Designing a minibinder for a Jannaschia UPF0301 protein

A tryptophan on a strand, amid loops and a glutamate-bearing helix, marks this site on the Jannaschia UPF0301 protein BCF38_102472. All structures and binding outcomes here are computed, not measured.

Target sequence: MTRIETSLSPLAGRLLVAMPSVTERAFRKSVALICAHSESGAMGLLINRPATNMTLRRLLSEGGMPPPQVAIGVPIHAGGPADIERRFILHSEDYDLPAHTLKVCDGIWLTPHEDVLIDIGRGRGPAQAFIAMGYCGWGPGQLEEEIAGGAWLTSPATPDMVFDLPSEDRWPNSMERMGIAPSSLSILSGHA

The starting binder has 64 residues, with a long loop joining two helices: MLTREEKVQIALDRFFQFMGYYDRKHGIYSRRFPSKKPRKDFDFPEEFKSPTDYLEYLFSELLS

Co-folded model of the target and the binder:
């Protein structure tokens, strides 16, 4: 019998904003939305890694699902290196699959189920949607240690950051909202 | 008896534990930075092909 674990989710619904010390190409100047967090680990989605050669039509086709019936441009991003064949849909709260959907924060819900894609293609999806392919995972205590080590700053997520702001602006805008000008961070290296 | 929020938390905690098992089974040691804490293994069914497949199963069982 599995023991019920009660946990705090203090970072769910927050953005992680990569500090300049994060130099790995996959995460440099990245912004991640933390969707779930506990003592057992964390899961998040990168929101500024557009997959510009991917379309809803192609995702549906690759999944053996019907093609779209409406012309709809839904952002599609690489959400992280884990489970890249799986799709995680961030969306507005007007859409709910009760057996699959969870609330991340006000105005941002998450459904990791292919029915959302079908509904979007038929014009019956959420009013706002963001499709992530794959996710970022953290083990127990790992995210907390990375934050304490200065890899990430955190801020509350807002629907405009996920659904509206152009993805290339998300990192600079997050830095500015925290009072940090991106140009003042670009560099101290290379001076004599 | 259990609220929906409690069921979601159970599913997410087991999903996180499965990620640790899956990473160890497939030689995946870190997805970002080296972890300083070892992941705790737990007993789970082997029929799931990925951590996300397990999460979907848990949601279907607990939230339906």
């Amino acid at each position: 019998m599995t023991r019920i674990e009660t946990s705090l989710s203090p970072l769910a619904g927050r953005l992680l904003v990569a500090m300049p010390s994060v130099t790995e190409r996959a995460f440099r100047k990245s912004v991640a939305l933390i969707c779930a967090h506990s003592e057992s680990g964390a899961m998040g989605l990168l929101i500024n890694r557009p997959a510009t050669n991917m379309t809803l039509r192609r995702l549906l086709s690759e999944g053996g699902m019907p093609p779209p019936q409406v012309a709809i441009g839904v952002p599609i991003h690489a959400g992280g290196p884990a489970d890249i064949e799986r799709r995680f849909i961030l969306h507005s709260e007007d859409y709910d699959l009760p057996a699959h959907t969870l609330k991340v924060c006000d105005g941002i819900w998450l459904t990791p189920h292919e029915d959302v894609l079908i509904d979007i293609g038929r014009g019956r999806g959420p009013a706002q949607a963001f499709i992530a392919m794959g996710y970022c995972g953290w083990g127990p205590g790992q995210l907390e240690e990375e934050i304490a080590g200065g890899a990430w700053l955190t801020s509350p997520a807002t629907p405009d950051m996920v659904f509206d702001l152009p993805s290339e602006d998300r990192w600079p805008n997050s830095m500015e909202r925290m009072g940090i000008a991106p140009s003042s961070l670009s560099i101290l290296s290379g001076h004599a | 008896m259990l609220t929906r929020e409690e069921k979601v938390q159970i599913a997410l905690d087991r999903f996180f534990q499965f990620m640790g098992y899956y990473d160890r089974k497939h030689g995946i040691y870190s997805r970002r930075f080296p972890s300083k804490k070892p992941r705790k293994d737990f007993d789970f069914p082997e029929e799931f092909k990925s951590p996300t497949d397990y999460l979907e199963y848990l949601f279907s069982e607990l939230l339906s």

Each mutant is made from, and compared with, the best design so far, called the reference.

Would R32Q with T52D hurt the binder's grip? Loop residue R32 grazes target F27, while T52, in helix 2, hydrogen-bonds to target D83. Yes, predicted binding weakens greatly, and no reliable complex emerges. An aspartate beside D83 may be repelled, though neither replacement is isolated.

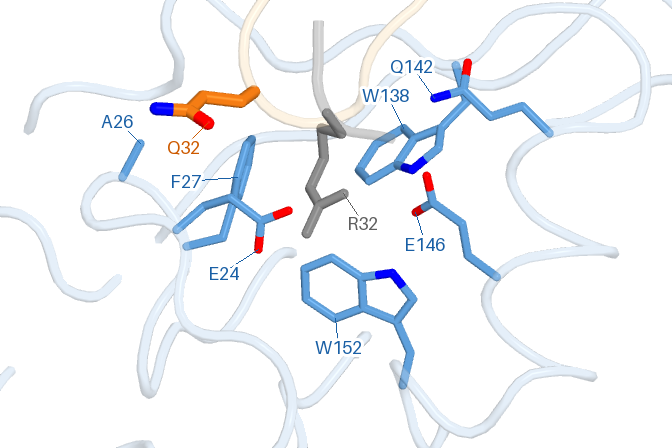
R32Q near target E24 and F27, with the old side chain gray, the new one orange and target residues blue. The close-ups each come from a single predicted structure, whose polar contacts are dashed; some don't hold up in repeat predictions, and the text doesn't count them.

How do D13N, F16Q and R32V change binding? In helix 1, D13 hydrogen-bonds to target S38 and F16 covers target A36 through M43; R32 makes only glancing contact. They erode predicted binding severely, leaving the placement uncertain. Polar glutamine plausibly suits that largely nonpolar patch poorly.

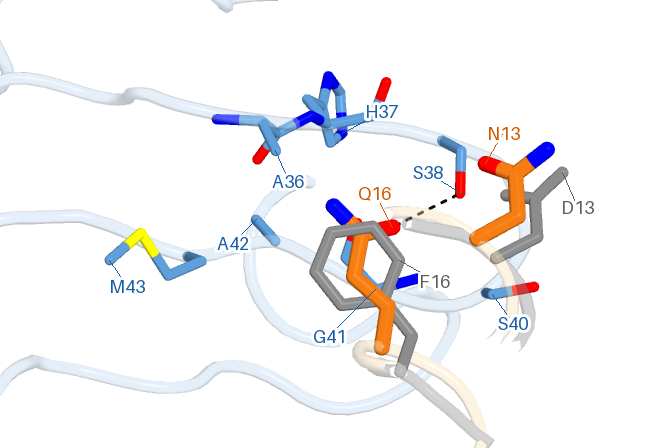
F16Q and D13N by target A36, S38 and M43.

How does the R4Q, R31E, F33M mutant compare with the reference? R4, in helix 1, hydrogen-bonds to the target backbone at P98 and T101. In the loop, R31 brushes target F27, and F33 meets target Q142 and E146. Predicted binding is far weaker, with no trustworthy arrangement. Lost hydrogen bonds or a glutamate near target acids could contribute.

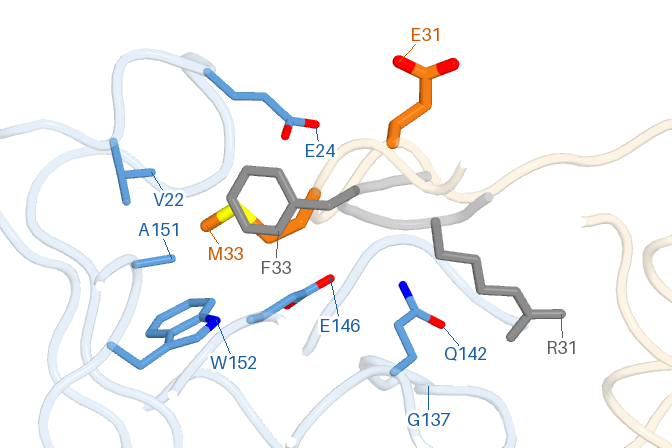
R31E and F33M near target E24, Q142 and E146.

Might Q9K with K36L bind more poorly? Q9, in helix 1, skims target S7 and S38, and loop residue K36 skims target E145. No, binding should be similar, and the reference stays. K9 grazes target L8 and L36 has no lasting contact, suggesting both positions are peripheral.

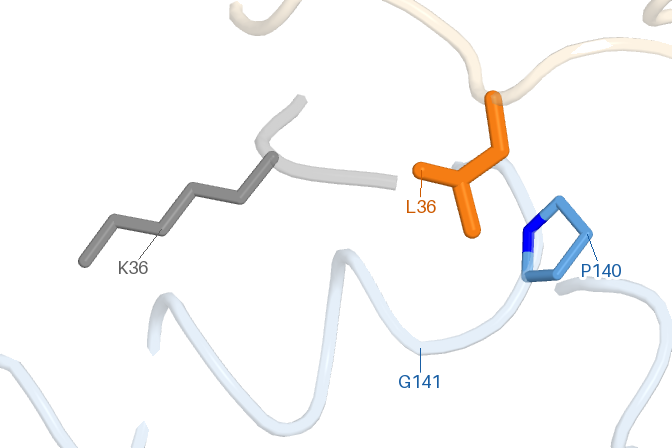
K36L near target P140 and G141, with the old binder overlaid on the new pose.

Do R4H and R32Q sacrifice binding strength? R4 reaches the target backbone, while R32 lightly touches target V22, E24 and F27. Yes, predicted strength drops. H4, perhaps too short, loses the hydrogen bonds, and Q32 remains marginal. Since this complex persists with R32Q, T52D looks the likelier cause of the first mutant's collapse.

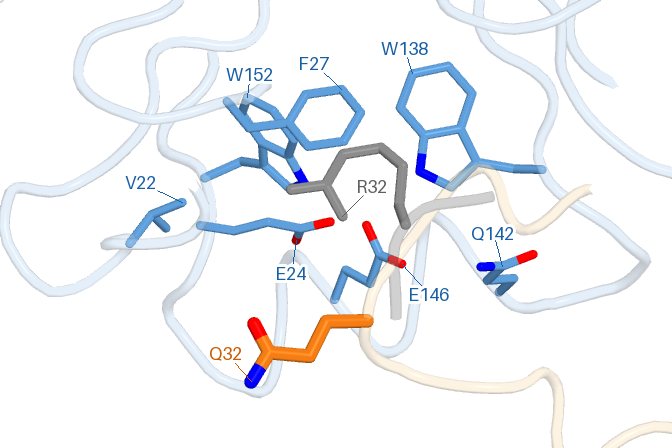
R32Q near target E24, F27 and E146.

Would R31I with S60E hurt the grip? R31 grazes target F27 and G137, and S60, in helix 2, grazes target A99. No, predicted binding improves, making this the reference. I31 nestles against target F27, W138, E146 and W152, while E60 rests on target H100. Isoleucine probably suits the aromatic cluster, though both replacements add contact.

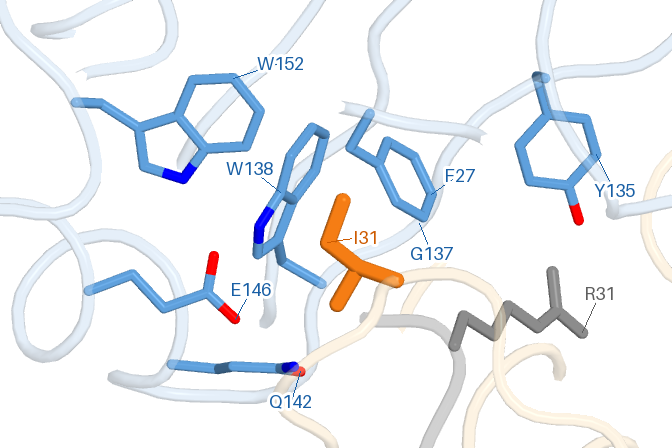
R31I among target F27, W138 and W152.

What do F15L and S30T do to binding? F15, in helix 1, lies against target M43 and Y135, and loop residue S30 against target C136 and G137. Predicted binding falls sharply, without a dependable docking position. Leucine may underfill the ring's space, or branched threonine may crowd the strand.

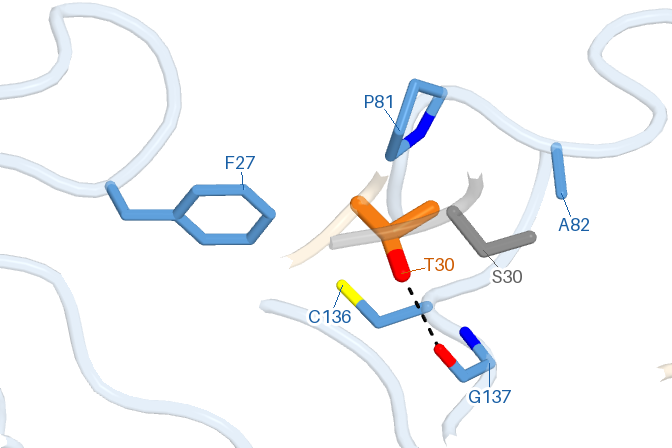
S30T beside target C136 and G137.

How well does the V8M, S30G, S50D mutant bind? V8, in helix 1, touches target L102, S30 meets the strand, and loop residue S50 hydrogen-bonds to target D83. It is predicted to bind more weakly. M8 keeps its contact, but G30 loses most packing. D50 sits near like-charged D83 and pairs with target R86, apparently displacing the salt bridges from binder D53 and E56.

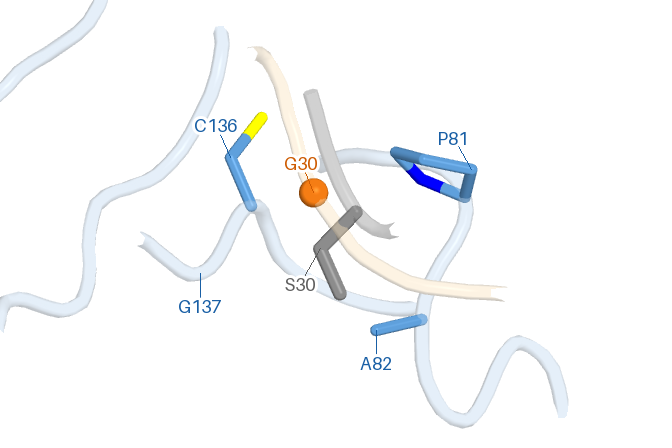
S30G near target C136 and G137.

Might R4F, F15L and L63Q give poorer binding? R4 bonds to the target backbone, F15 contacts target M43 and Y135, and L63, in helix 2, touches target A99. Yes, much poorer binding is expected, and the complex is ill-defined. F15L recurs in a collapse, but phenylalanine also cannot make R4's side-chain hydrogen bonds.

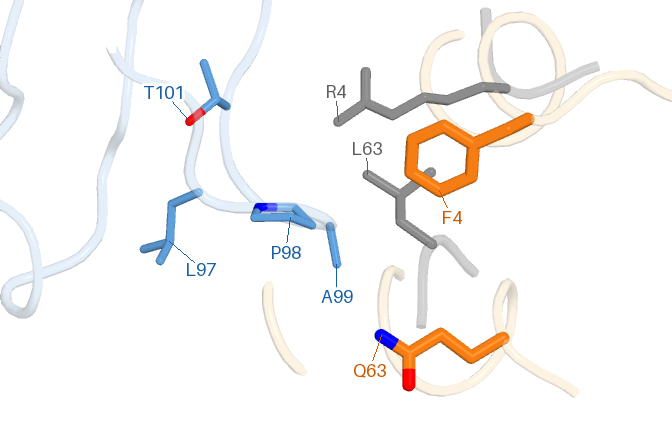
R4F and L63Q near target P98, A99 and T101.

Does F33W with L63Q cost strength? F33 leans on target E146 and bonds through its backbone to target Q142; L63 meets target A99. Yes, predicted strength declines. W33 trades those contacts for target G139, perhaps because its bulk shifts the loop. Q63 still touches A99, while binder R4 exchanges target P98 for D96.

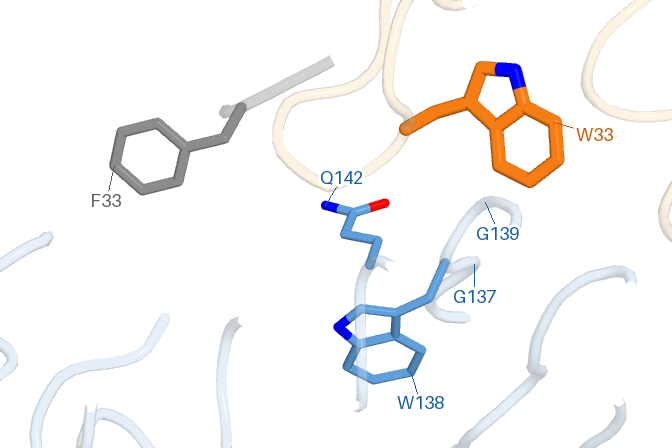
F33W near target G139 and Q142, with the old binder overlaid on the new pose.

Would F16Y, R32L and D53I loosen the grip? F16 covers the patch around target G41, R32 now pairs with target E24, and D53, in helix 2, pairs with target R86. Yes, predicted binding is far weaker, with no credible binding mode. The replacements remove those salt bridges, and tyrosine's hydroxyl may not fit.

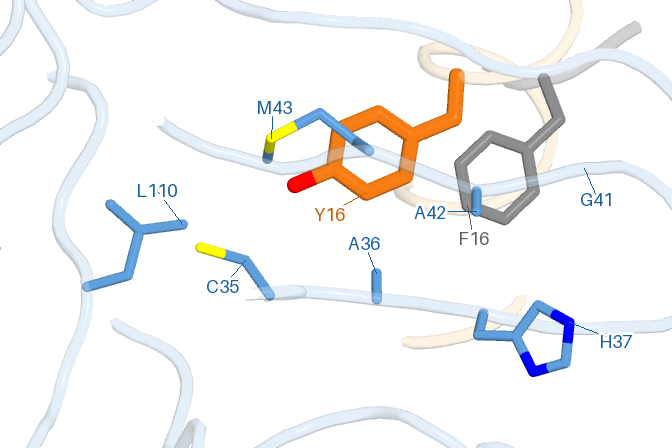
F16Y by target A36, G41 and M43, with the mutant overlaid on the earlier pose.

What effect do I31V and L63A have? I31 contacts target F27, W138, E146 and W152, and L63 contacts target A99. They erode predicted binding. V31 shifts toward target C136 and G137, leaving E146 and W152, while A63 retains A99. Shorter side chains probably fill these spaces less well.

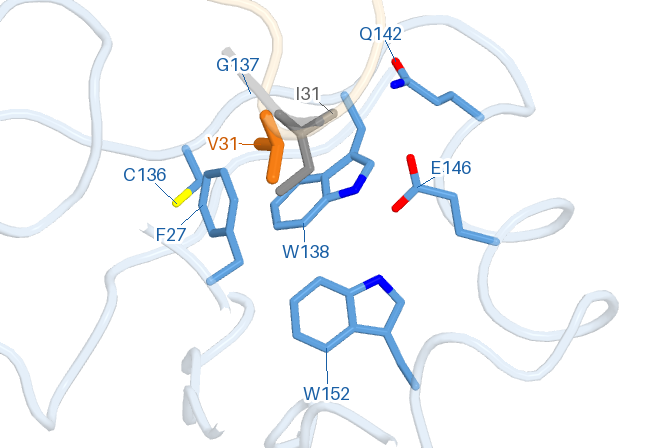
I31V among target F27, W138 and W152.

How does F33P with E56N compare with the reference? F33 meets target Q142 and E146; E56, in helix 2, pairs with target R86 and hydrogen-bonds to target H113. Predicted binding is tighter, so both carry forward. P33 only brushes Q142, but N56 hydrogen-bonds to target H100 and the P112 backbone. Those bonds may outweigh the lost salt bridge, and proline may stiffen the loop.

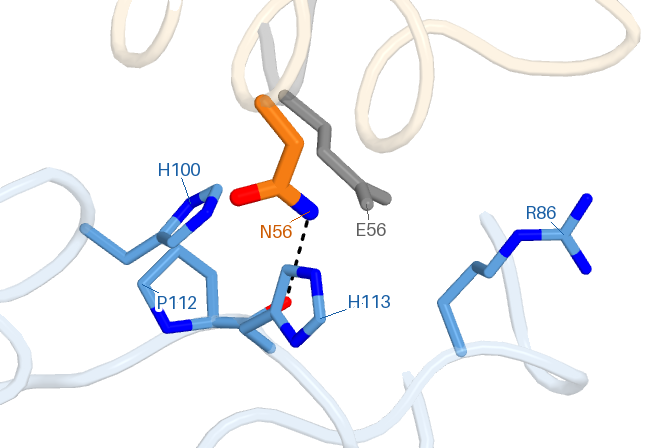
E56N among target H100, P112 and H113.

Might F16W, D23W and T52Q bind more poorly? F16 covers target A36 through M43, D23 in helix 1 grazes target Y135, and T52 hydrogen-bonds to target D83. Yes, far poorer binding is expected, with no convincing fit. Every replacement adds bulk, so crowding is plausible.

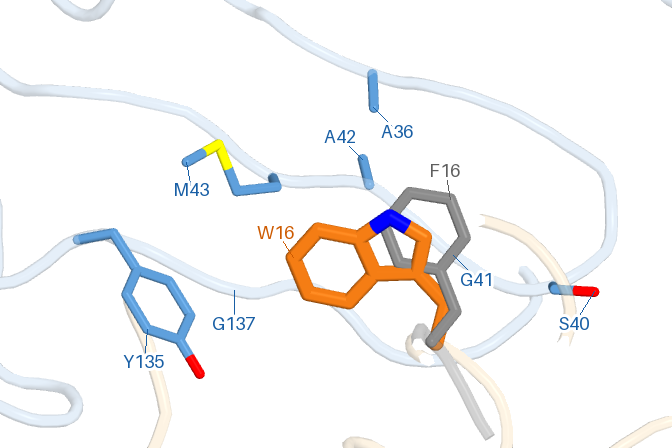
F16W by target A36, M43 and Y135.

Do I28H, L55Y and F59N sacrifice strength? Loop residue I28 touches target A82. In helix 2, L55 skims target P112, and F59 rests on target H100, L102 and P112. Yes, predicted strength plunges and the binder's position becomes doubtful. Making these hydrophobic residues more polar probably spoils their packing.

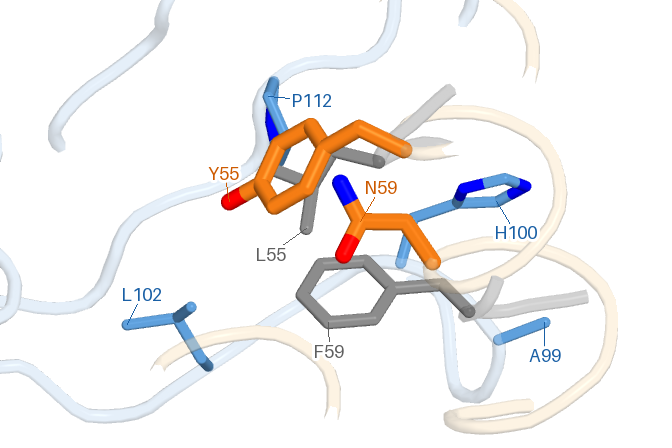
F59N and L55Y near target H100, L102 and P112, with the mutant overlaid on the earlier pose.

Would F16L, S30A and K37E hurt the grip? F16 covers its patch, S30 now touches target F27 and hydrogen-bonds to target W138, and loop residue K37 has no lasting contact. No, predicted binding improves, and this becomes the reference. L16 keeps the ring's partners, A30 sits against F27 and W138, and E37 grazes target P140. Binder D23 gains a hydrogen bond to target Y135, and binder R39 pairs with target E39. Smaller nonpolar residues may seat the binder better, but the credit cannot be divided.

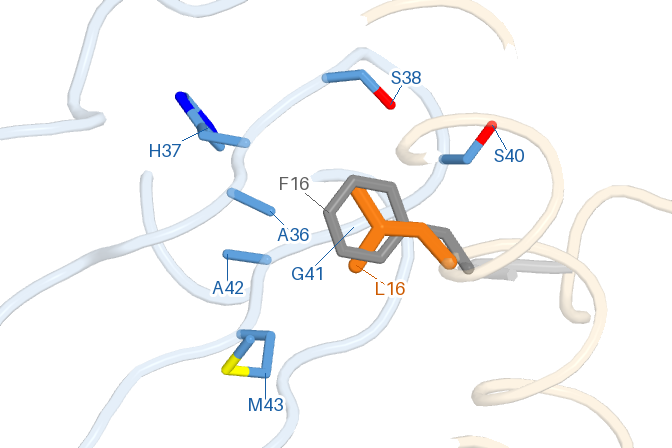
F16L against target A36, G41 and M43.

How do I31R and F59L alter binding? I31 contacts target V22, E24, F27, E146 and W152, and F59 contacts target H100, L102 and P112. They leave predicted binding about as is, and neither is kept. R31 preserves much of the packing and forms salt bridges with E24 and E146, while L59 loses P112. Gains and losses may cancel.

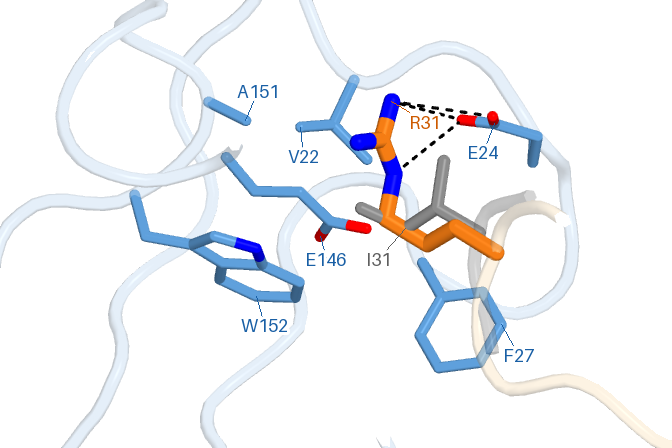
I31R between target E24 and E146.

The best design carries F16L, S30A, R31I, F33P, K37E, E56N and S60E, and is predicted to bind far better than the start: MLTREEKVQIALDRFLQFMGYYDRKHGIYAIRPPSKEPRKDFDFPEEFKSPTDYLNYLFEELLS

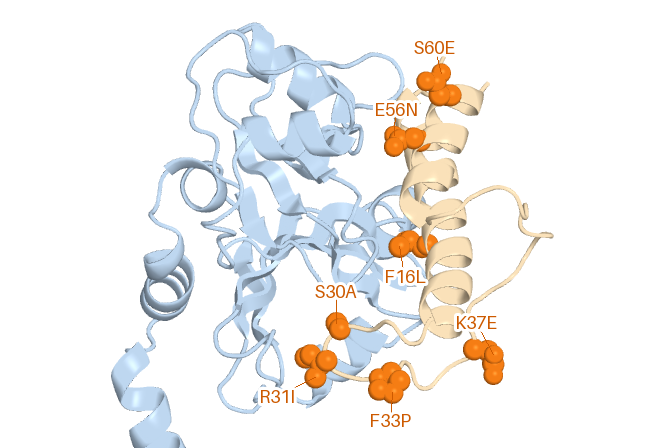
The final complex, with the target pale blue, the binder pale orange and changed side chains as orange spheres.

The predictions favor nonpolar side chains on the target's strands: binder F15 against M43 and Y135, and leucine at binder position 16 over A36 through M43. In the binder's loop, they favor small A30 and larger I31 against the target's aromatic cluster, although arginine at 31 appears workable when it reaches the nearby acids. Binder position 59 seems to need a hydrophobe against target L102.

Around this packing, the favored polar contacts run from binder R4 to the target's T101 backbone, binder S50, T52 and D53 to target D83 and R86, and binder N56 and E60 to target H100. The predictions discourage acids facing target D83, polar or larger residues at binder position 16, and replacing binder R4 or F15. Because replacements always come in groups, each preference remains an inference.